# Fitting a nanobody to a mixed polar and nonpolar site on GrdX

A binder that covers a polar surface strips water from it and has to supply hydrogen bonds in return. The site on our target, the GrdX protein of Hafnia alvei, poses this problem across helices and loops where charged and amide side chains mingle with nonpolar ones. A nanobody must satisfy both kinds of chemistry at once.

Target sequence: MNAPYIISNNPAVYAKYGESAHGELSLSKQEGYLQVLLAARNAIHQGHHLLMHPESGSVKPYQTPYRSLLLEVNDTLDMDSLLMIEQAIARFQGFIEMRAIPQQHHYSQETLQDFQTIDLSLVTQGFVQTMEKT

Starting nanobody: EVQLVESGGGLVQAGGSLRLSCAASGSVSSNDNMGWYRQAPGKQRVVVASIDGDGKTTYSNSVKGRFTISRDNAKNTVYLQMNSLKPEDTAVYYCWLTSPFTPSYWGQGTQVTVSS

In silico complex, binder last:
């Protein structure tokens, strides 16, 4: 199995997985939730595969400002990955158009940290499950 | 809405060259990402090459050094120059386009057949 990596806008993920040495989980940092999804779609068109659902762990994924995704490098176009990421992007953009996404200033620092912790736990779970299959 | 039309496929002997074109029409931007993938009968779709809005390119290992992707933003067209062709390059080649504000689009494909 090819080495997995993370695309993320979450400072807690940066703290846990950032600066990793070769042979460990690498990290691609993005500035926002939509940018994480768009970077993942670009990666999928370059042959990378999603190792987790891009909307995992949330009934309304737009209610958190943070998203981390686990991918693996490959050379095939994975249609399941592409369908999932396209649906995630379309849903997010639909909520932007309806102005249904809360701005970050509506959240306390404690609430933002809770969102960061939840997102970190989801991507960590994906990584553990990936390692168990190898 | 975007439409993609590939052209330039055909039959060529091993060692030969072909140049594929993919013309994009509709709501397109020079900032859109474009690329190629291919599919041989009974095989998975294989990524070939991509080019982003800044002109940054990527290639699969199987085509590096033989294929070159380029774009003409004035014509909204991406090209794939394929040199030193091998029988294993035989496939239908599909162009794709993505942008931040639209879903991904694909063309209908163009057949490339490399005889040994």
């Amino acid at each position: 199995m090819n080495a997995p990596y993370i695309i993320s806008n979450n400072p807690a993920v940066y703290a846990k997985y950032g600066e990793s040495a070769h042979g460990e989980l690498s990290l691609s940092k993005q500035e926002g939730y939509l940018q994480v999804l768009l970077a993942a779609r670009n990666a999928i068109h370059q042959g990378h595969h999603l190792l987790m659902h891009p909307e995992s762990g949330s009934v309304k994924p737009y209610q958190t400002p943070y998203r981390s995704l686990l991918l693996e490098v490959n050379d095939t176009l994975d249609m399941d990955s592409l369908l999932m990421i396209e649906q995630a992007i379309a849903r997010f953009q639909g909520f932007i158009e309806m102005r249904a996404i809360p701005q970050q200033h509506h959240y306390s620092q404690e609430t933002l940290q809770d969102f960061q912790t939840i997102d970190l736990s989801l991507v960590t779970q994906g990584f553990v499950q990936t390692m168990e299959k190898t | 809405e975007v439409q993609l039309v590939e052209s330039g496929g055909g039959l060529v002997q091993a060692g030969g060259s072909l140049r594929l074109s993919c013309a994009a029409s509709g709501s397109v931007s020079s900032n859109d990402n474009m690329g190629w993938y291919r599919q041989a009968p009974g095989k998975q779709r294989v990524v070939v090459a991509s080019i982003d809005g800044d002109g940054k390119t990527t290639y699969s290992n199987s085509v590096k050094g033989r294929f070159t992707i380029s774009r003409d933003n004035a014509k909204n067209t991406v090209y794939l120059q394929m040199n030193s062709l091998k029988p294993e390059d035989t496939a239908v080649y599909y162009c794709w386009l993505t942008s931040p504000f639209t879903p991904s689009y694909w063309g209908q494909g163009t057949q490339v057949t490399v005889s040994s």

All structures and changes in binding here come from computation, not experiment. Residues are numbered sequentially along each chain, without an antibody numbering scheme. Every mutation is in the binder, and each mutant is compared with the template, the best design so far.

## 1. W96Y

W96, in CDR3, rests against target H45. Our calculations indicate that W96Y disfavors complex formation. Tyrosine still meets H45, and binder Y37 and T98 gain hydrogen bonds, but binder V47 loses its packing with target D75. The smaller ring may cover the histidine less well. The template keeps W96.

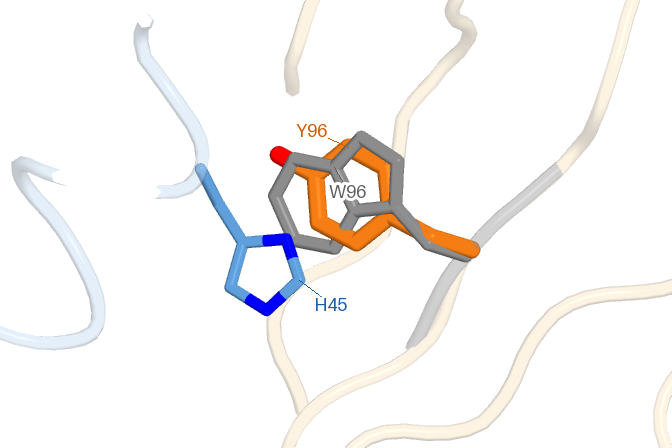
W96Y beside H45, with the old side chain in gray, the new one in orange and target residues in blue. Throughout, dashed lines are the polar contacts of just the one model drawn; only those that persist from model to model count as bonds in the text.

## 2. S104D

S104, also in CDR3, hydrogen-bonds to target H45 and E86, and its backbone bonds to E86 too. Predicted affinity after S104D is sharply reduced. The mutant has no reliable binding geometry, plausibly because aspartate trades a hydrogen-bond donor for a negative charge beside a glutamate.

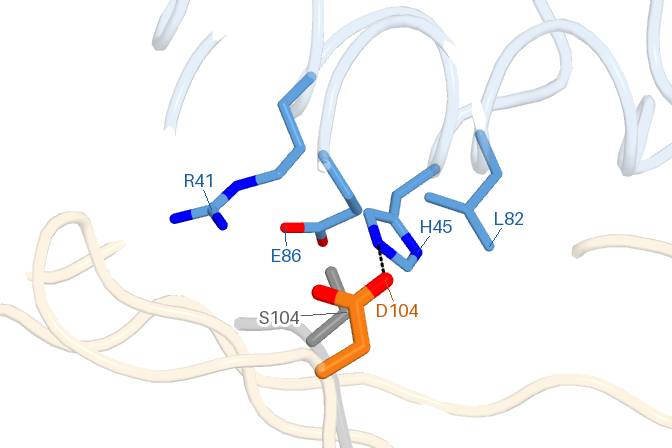
S104D with target R41, H45, L82 and E86.

## 3. S99D

S99 in CDR3 hydrogen-bonds to target R41 through its backbone. S99D is predicted to make binding weaker. The backbone bond survives and binder P100 reaches target L38, while binder W106 leaves target L82. No salt bridge to R41 appears, so the added charge may go uncompensated.

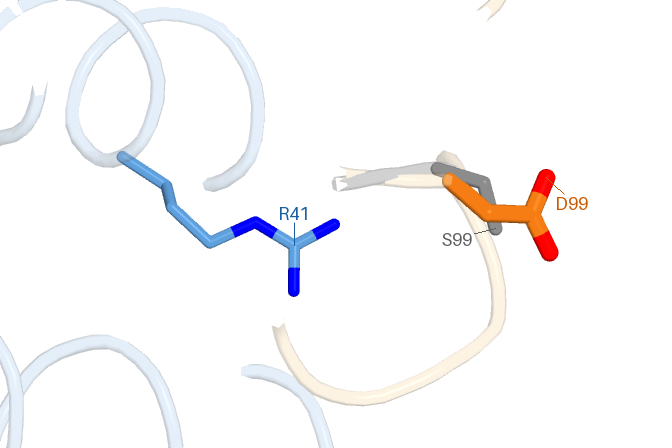
S99D with target R41.

## 4. S104G

Here the serine that bonds to target H45 and E86 becomes glycine. This CDR3 mutation is expected to weaken binding greatly, and the model cannot place the mutant with confidence. Glycine adds neither charge nor bulk, which suggests that the hydroxyl itself matters, although a looser loop could contribute.

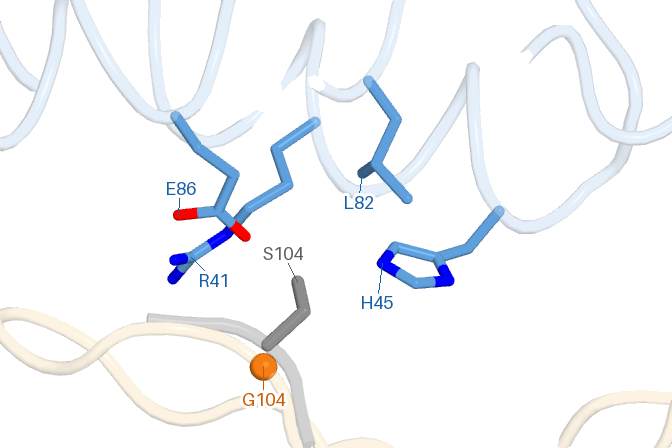
S104G with target R41, H45, L82 and E86.

## 5. N33Q

N33, in CDR1, hydrogen-bonds to target N42. The calculations indicate that N33Q strongly disfavors complex formation, leaving no dependable model of the complex. Glutamine carries the same amide one carbon farther out and might misplace it, but the contacts do not explain so large an effect.

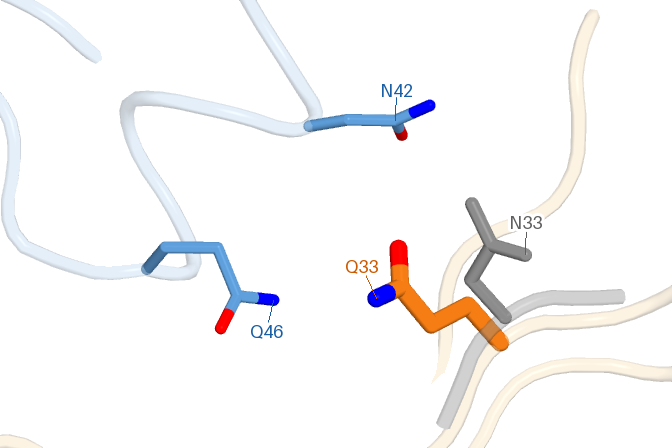
N33Q with target N42 and Q46.

## 6. T98Q

T98, in CDR3, lies against target H45. Computed affinity after T98Q is much reduced, and no trustworthy arrangement emerges. A flexible side chain with a polar tip may be costly to bury here unless it finds hydrogen-bond partners.

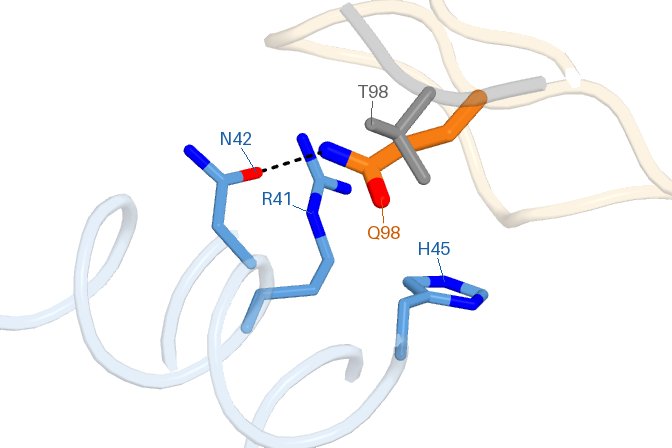
T98Q with target R41, N42 and H45.

## 7. T98L

The same threonine beside target H45 now becomes leucine. T98L is predicted to make binding stronger, and this mutant becomes the template.

Leucine contacts target R41 and N42 as well as H45. Framework Y37 of the binder gains hydrogen bonds to the target backbone at I44, H45 and G47, though binder W106 loses target L82. Polar residues have carbon surfaces too, and leucine probably fits against these with no polar group of its own to satisfy.

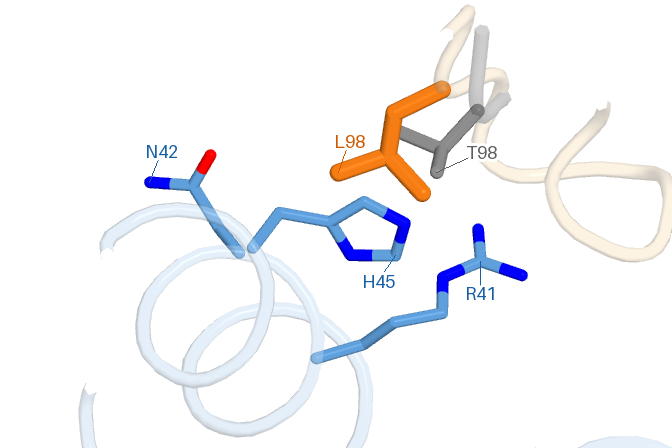
T98L with target R41, N42 and H45.

## 8. F101P

F101, in CDR3, only grazes target Q93. In the model, this loop mutation strengthens binding, so the template now carries T98L/F101P.

Proline sits against Q93, while the backbone hydrogen bonds from binder S99 to target R41 and binder P100 to target Q93 disappear. Proline restricts backbone rotation and may hold the loop in a suitable shape, outweighing those losses.

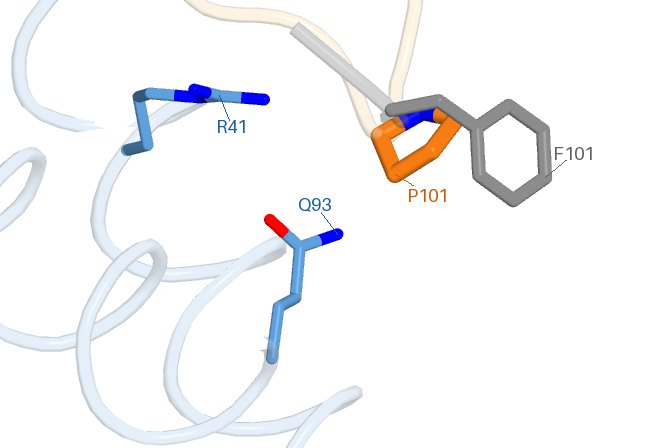
F101P with target R41 and Q93.

## 9. P100Q

In the current template, P100 of CDR3 leans on target L38. Our calculations indicate that P100Q is roughly neutral toward complex formation. Glutamine only brushes L38 and R41. The backbones of binder S99 and P101 gain bonds to target R41, and binder T102 exchanges its bond to R41 for one to target E86. These shifts seem to cancel, and the template keeps P100.

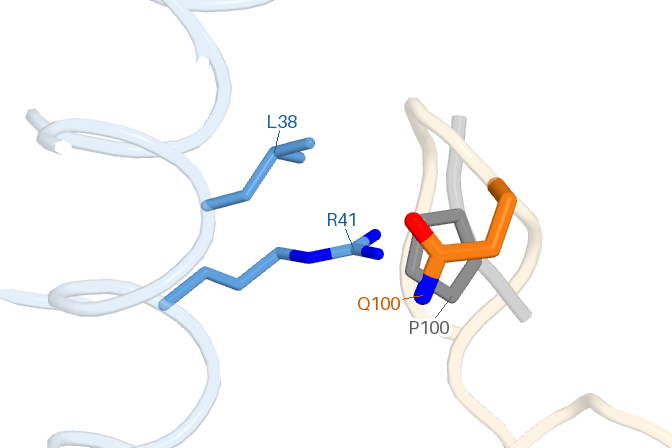
P100Q with target L38 and R41.

## 10. S50A

S50, in CDR2, hydrogen-bonds to target Q46. Predicted affinity after S50A drops steeply, and the mutant's placement becomes uncertain. Alanine lacks only the hydroxyl, so the bond to Q46 is probably an important anchor.

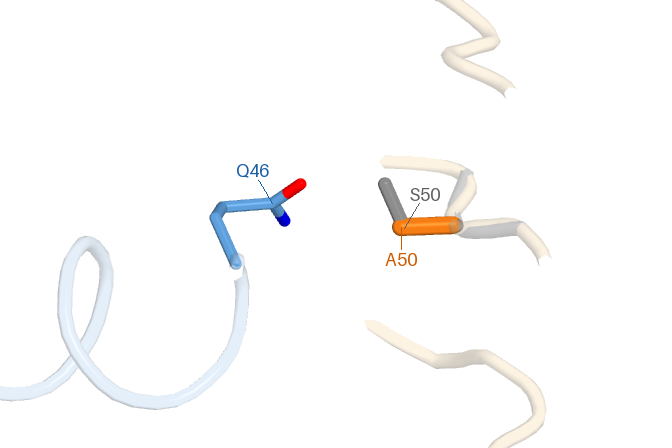
S50A with target Q46, the mutant superimposed on the template's pose.

## 11. S104Y

S104 still bonds to target H45 and E86, and now also nestles against H45. S104Y is expected to make binding far weaker, with no convincing bound structure. Tyrosine has a hydroxyl but holds it much farther from the backbone. Together with aspartate and glycine, this suggests a need for a small, neutral hydrogen-bond donor.

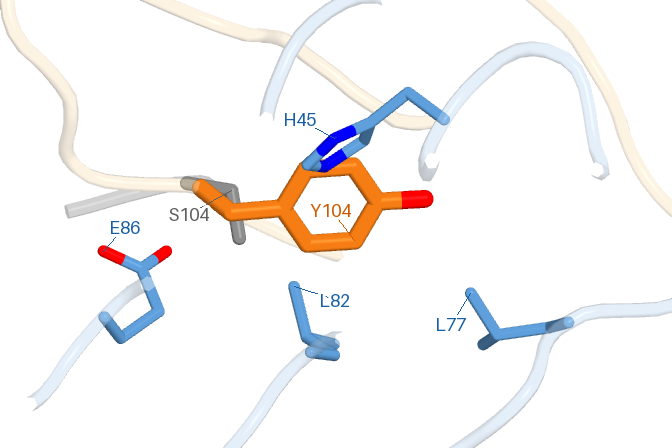
S104Y with target H45, L77, L82 and E86, the mutant superimposed on the template's pose.

## 12. L98W

L98 contacts target R41, N42 and H45. Tryptophan at this CDR3 position is computed to weaken binding severely. It touches the same residues, and binder W106 regains target L82, but binder Y37 loses its packing with target H45 and its bonds to the I44 and H45 backbone. The large ring may wedge the neighboring surfaces apart.

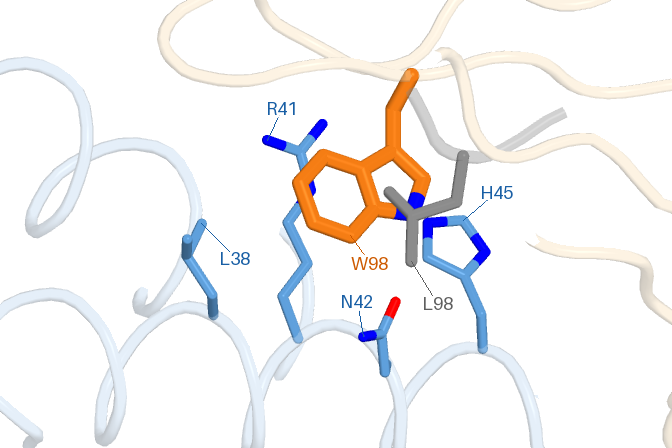
L98W with target L38, R41, N42 and H45.

## 13. N33Y

In this template, N33 makes only a glancing contact with target N42. The calculations indicate that N33Y disfavors complex formation. Tyrosine lies against N42, and binder W106 gains packing with target H45 while binder S104 loses it. Disturbing S104 may be the cost, though this does not explain why glutamine fared even worse against its own template.

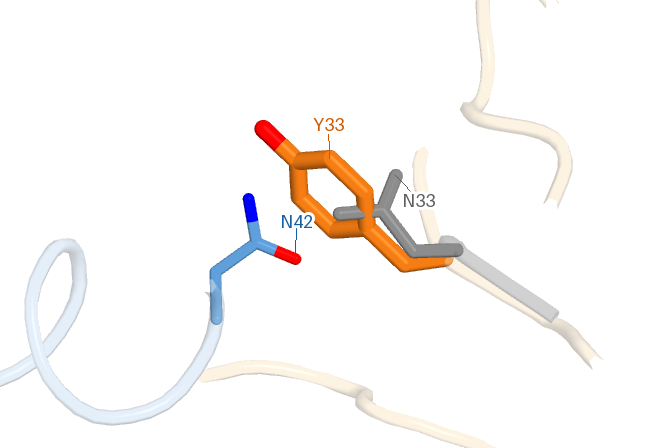
N33Y with target N42.

## 14. L98G

Glycine removes the side chain that spans target R41, N42 and H45. Modelled affinity after L98G is greatly reduced, and the complex cannot be predicted with confidence. The mutation probably leaves a gap in the interface and makes CDR3 more flexible.

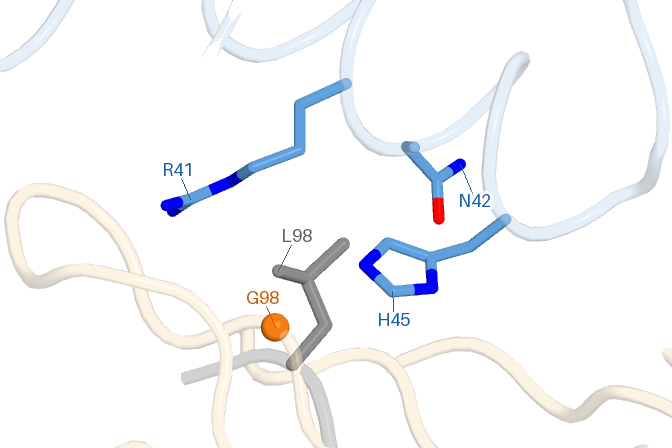
L98G with target R41, N42 and H45.

## 15. P103I

P103, in CDR3, makes only slight contact with target R41 and E86. P103I is predicted to make binding much weaker, and no credible docked structure results. Such light contacts cannot account for this. The proline may instead shape the backbone that presents its neighbors, T102 and S104.

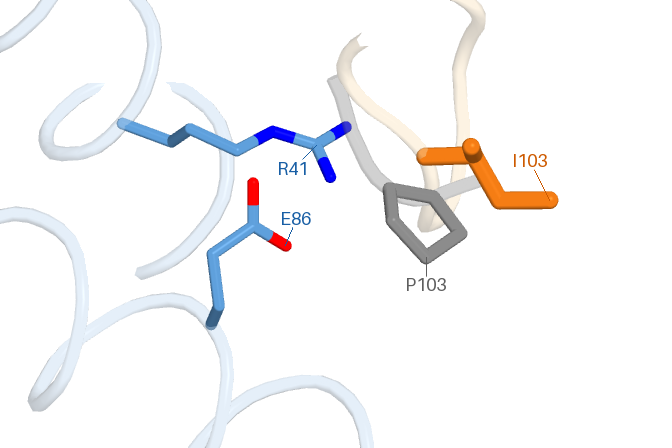
P103I with target R41 and E86.

## 16. L98F

Phenylalanine replaces the leucine lying across target R41, N42 and H45. This CDR3 mutation is expected to weaken binding drastically, leaving the bound geometry unresolved. Both residues are hydrophobic, so shape is the likely difference: as with tryptophan, a rigid, flat ring seems to fit poorly.

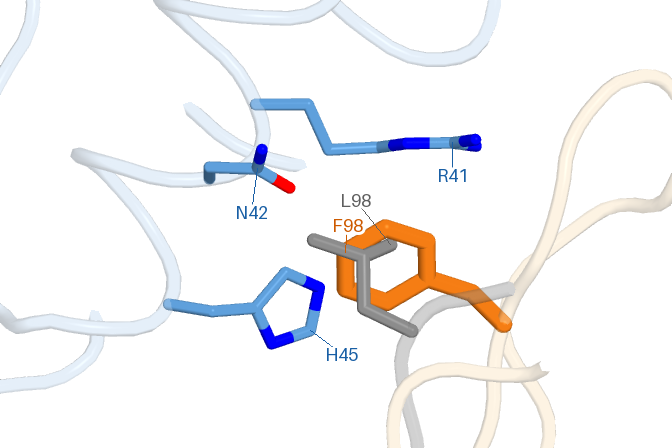
L98F with target R41, N42 and H45.

## What GrdX asks of a binder

The best design overall is T98L/F101P. It is predicted to bind better than the starting nanobody, and its interface is modelled with moderate confidence.

Final sequence: EVQLVESGGGLVQAGGSLRLSCAASGSVSSNDNMGWYRQAPGKQRVVVASIDGDGKTTYSNSVKGRFTISRDNAKNTVYLQMNSLKPEDTAVYYCWLLSPPTPSYWGQGTQVTVSS

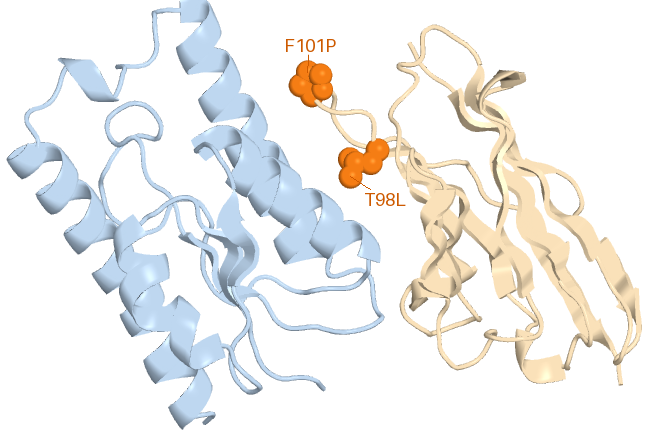
The final complex, with the target in pale blue, the binder in pale orange and the side chains that differ from the start as orange spheres.

The predictions favor an interface built around target H45, which binder Y37, W96, L98 and S104 all contact. Position 98 does best with a medium-sized aliphatic side chain, while glutamine, glycine and aromatic rings fare badly. Tryptophan is preferred over tyrosine at 96.

The model also favors small hydroxyl side chains at binder 104, facing target H45 and E86, and at 50, which shares target Q46 with binder T58. Proline is preferred at 101 and 103, probably for loop shape, while 100 also tolerates glutamine. Asparagine remains the best residue tried at 33.

In the framework, binder R45 and V47 pair backbone to backbone with target L77 and D75, and binder Y37 and W106 cover L77. These positions are untested, so their importance is inferred from structure alone.

Overall, the predictions argue against aspartate at 99 or 104, against removing the serine hydroxyls at 50 and 104, and against adding bulk simply to touch more of the target.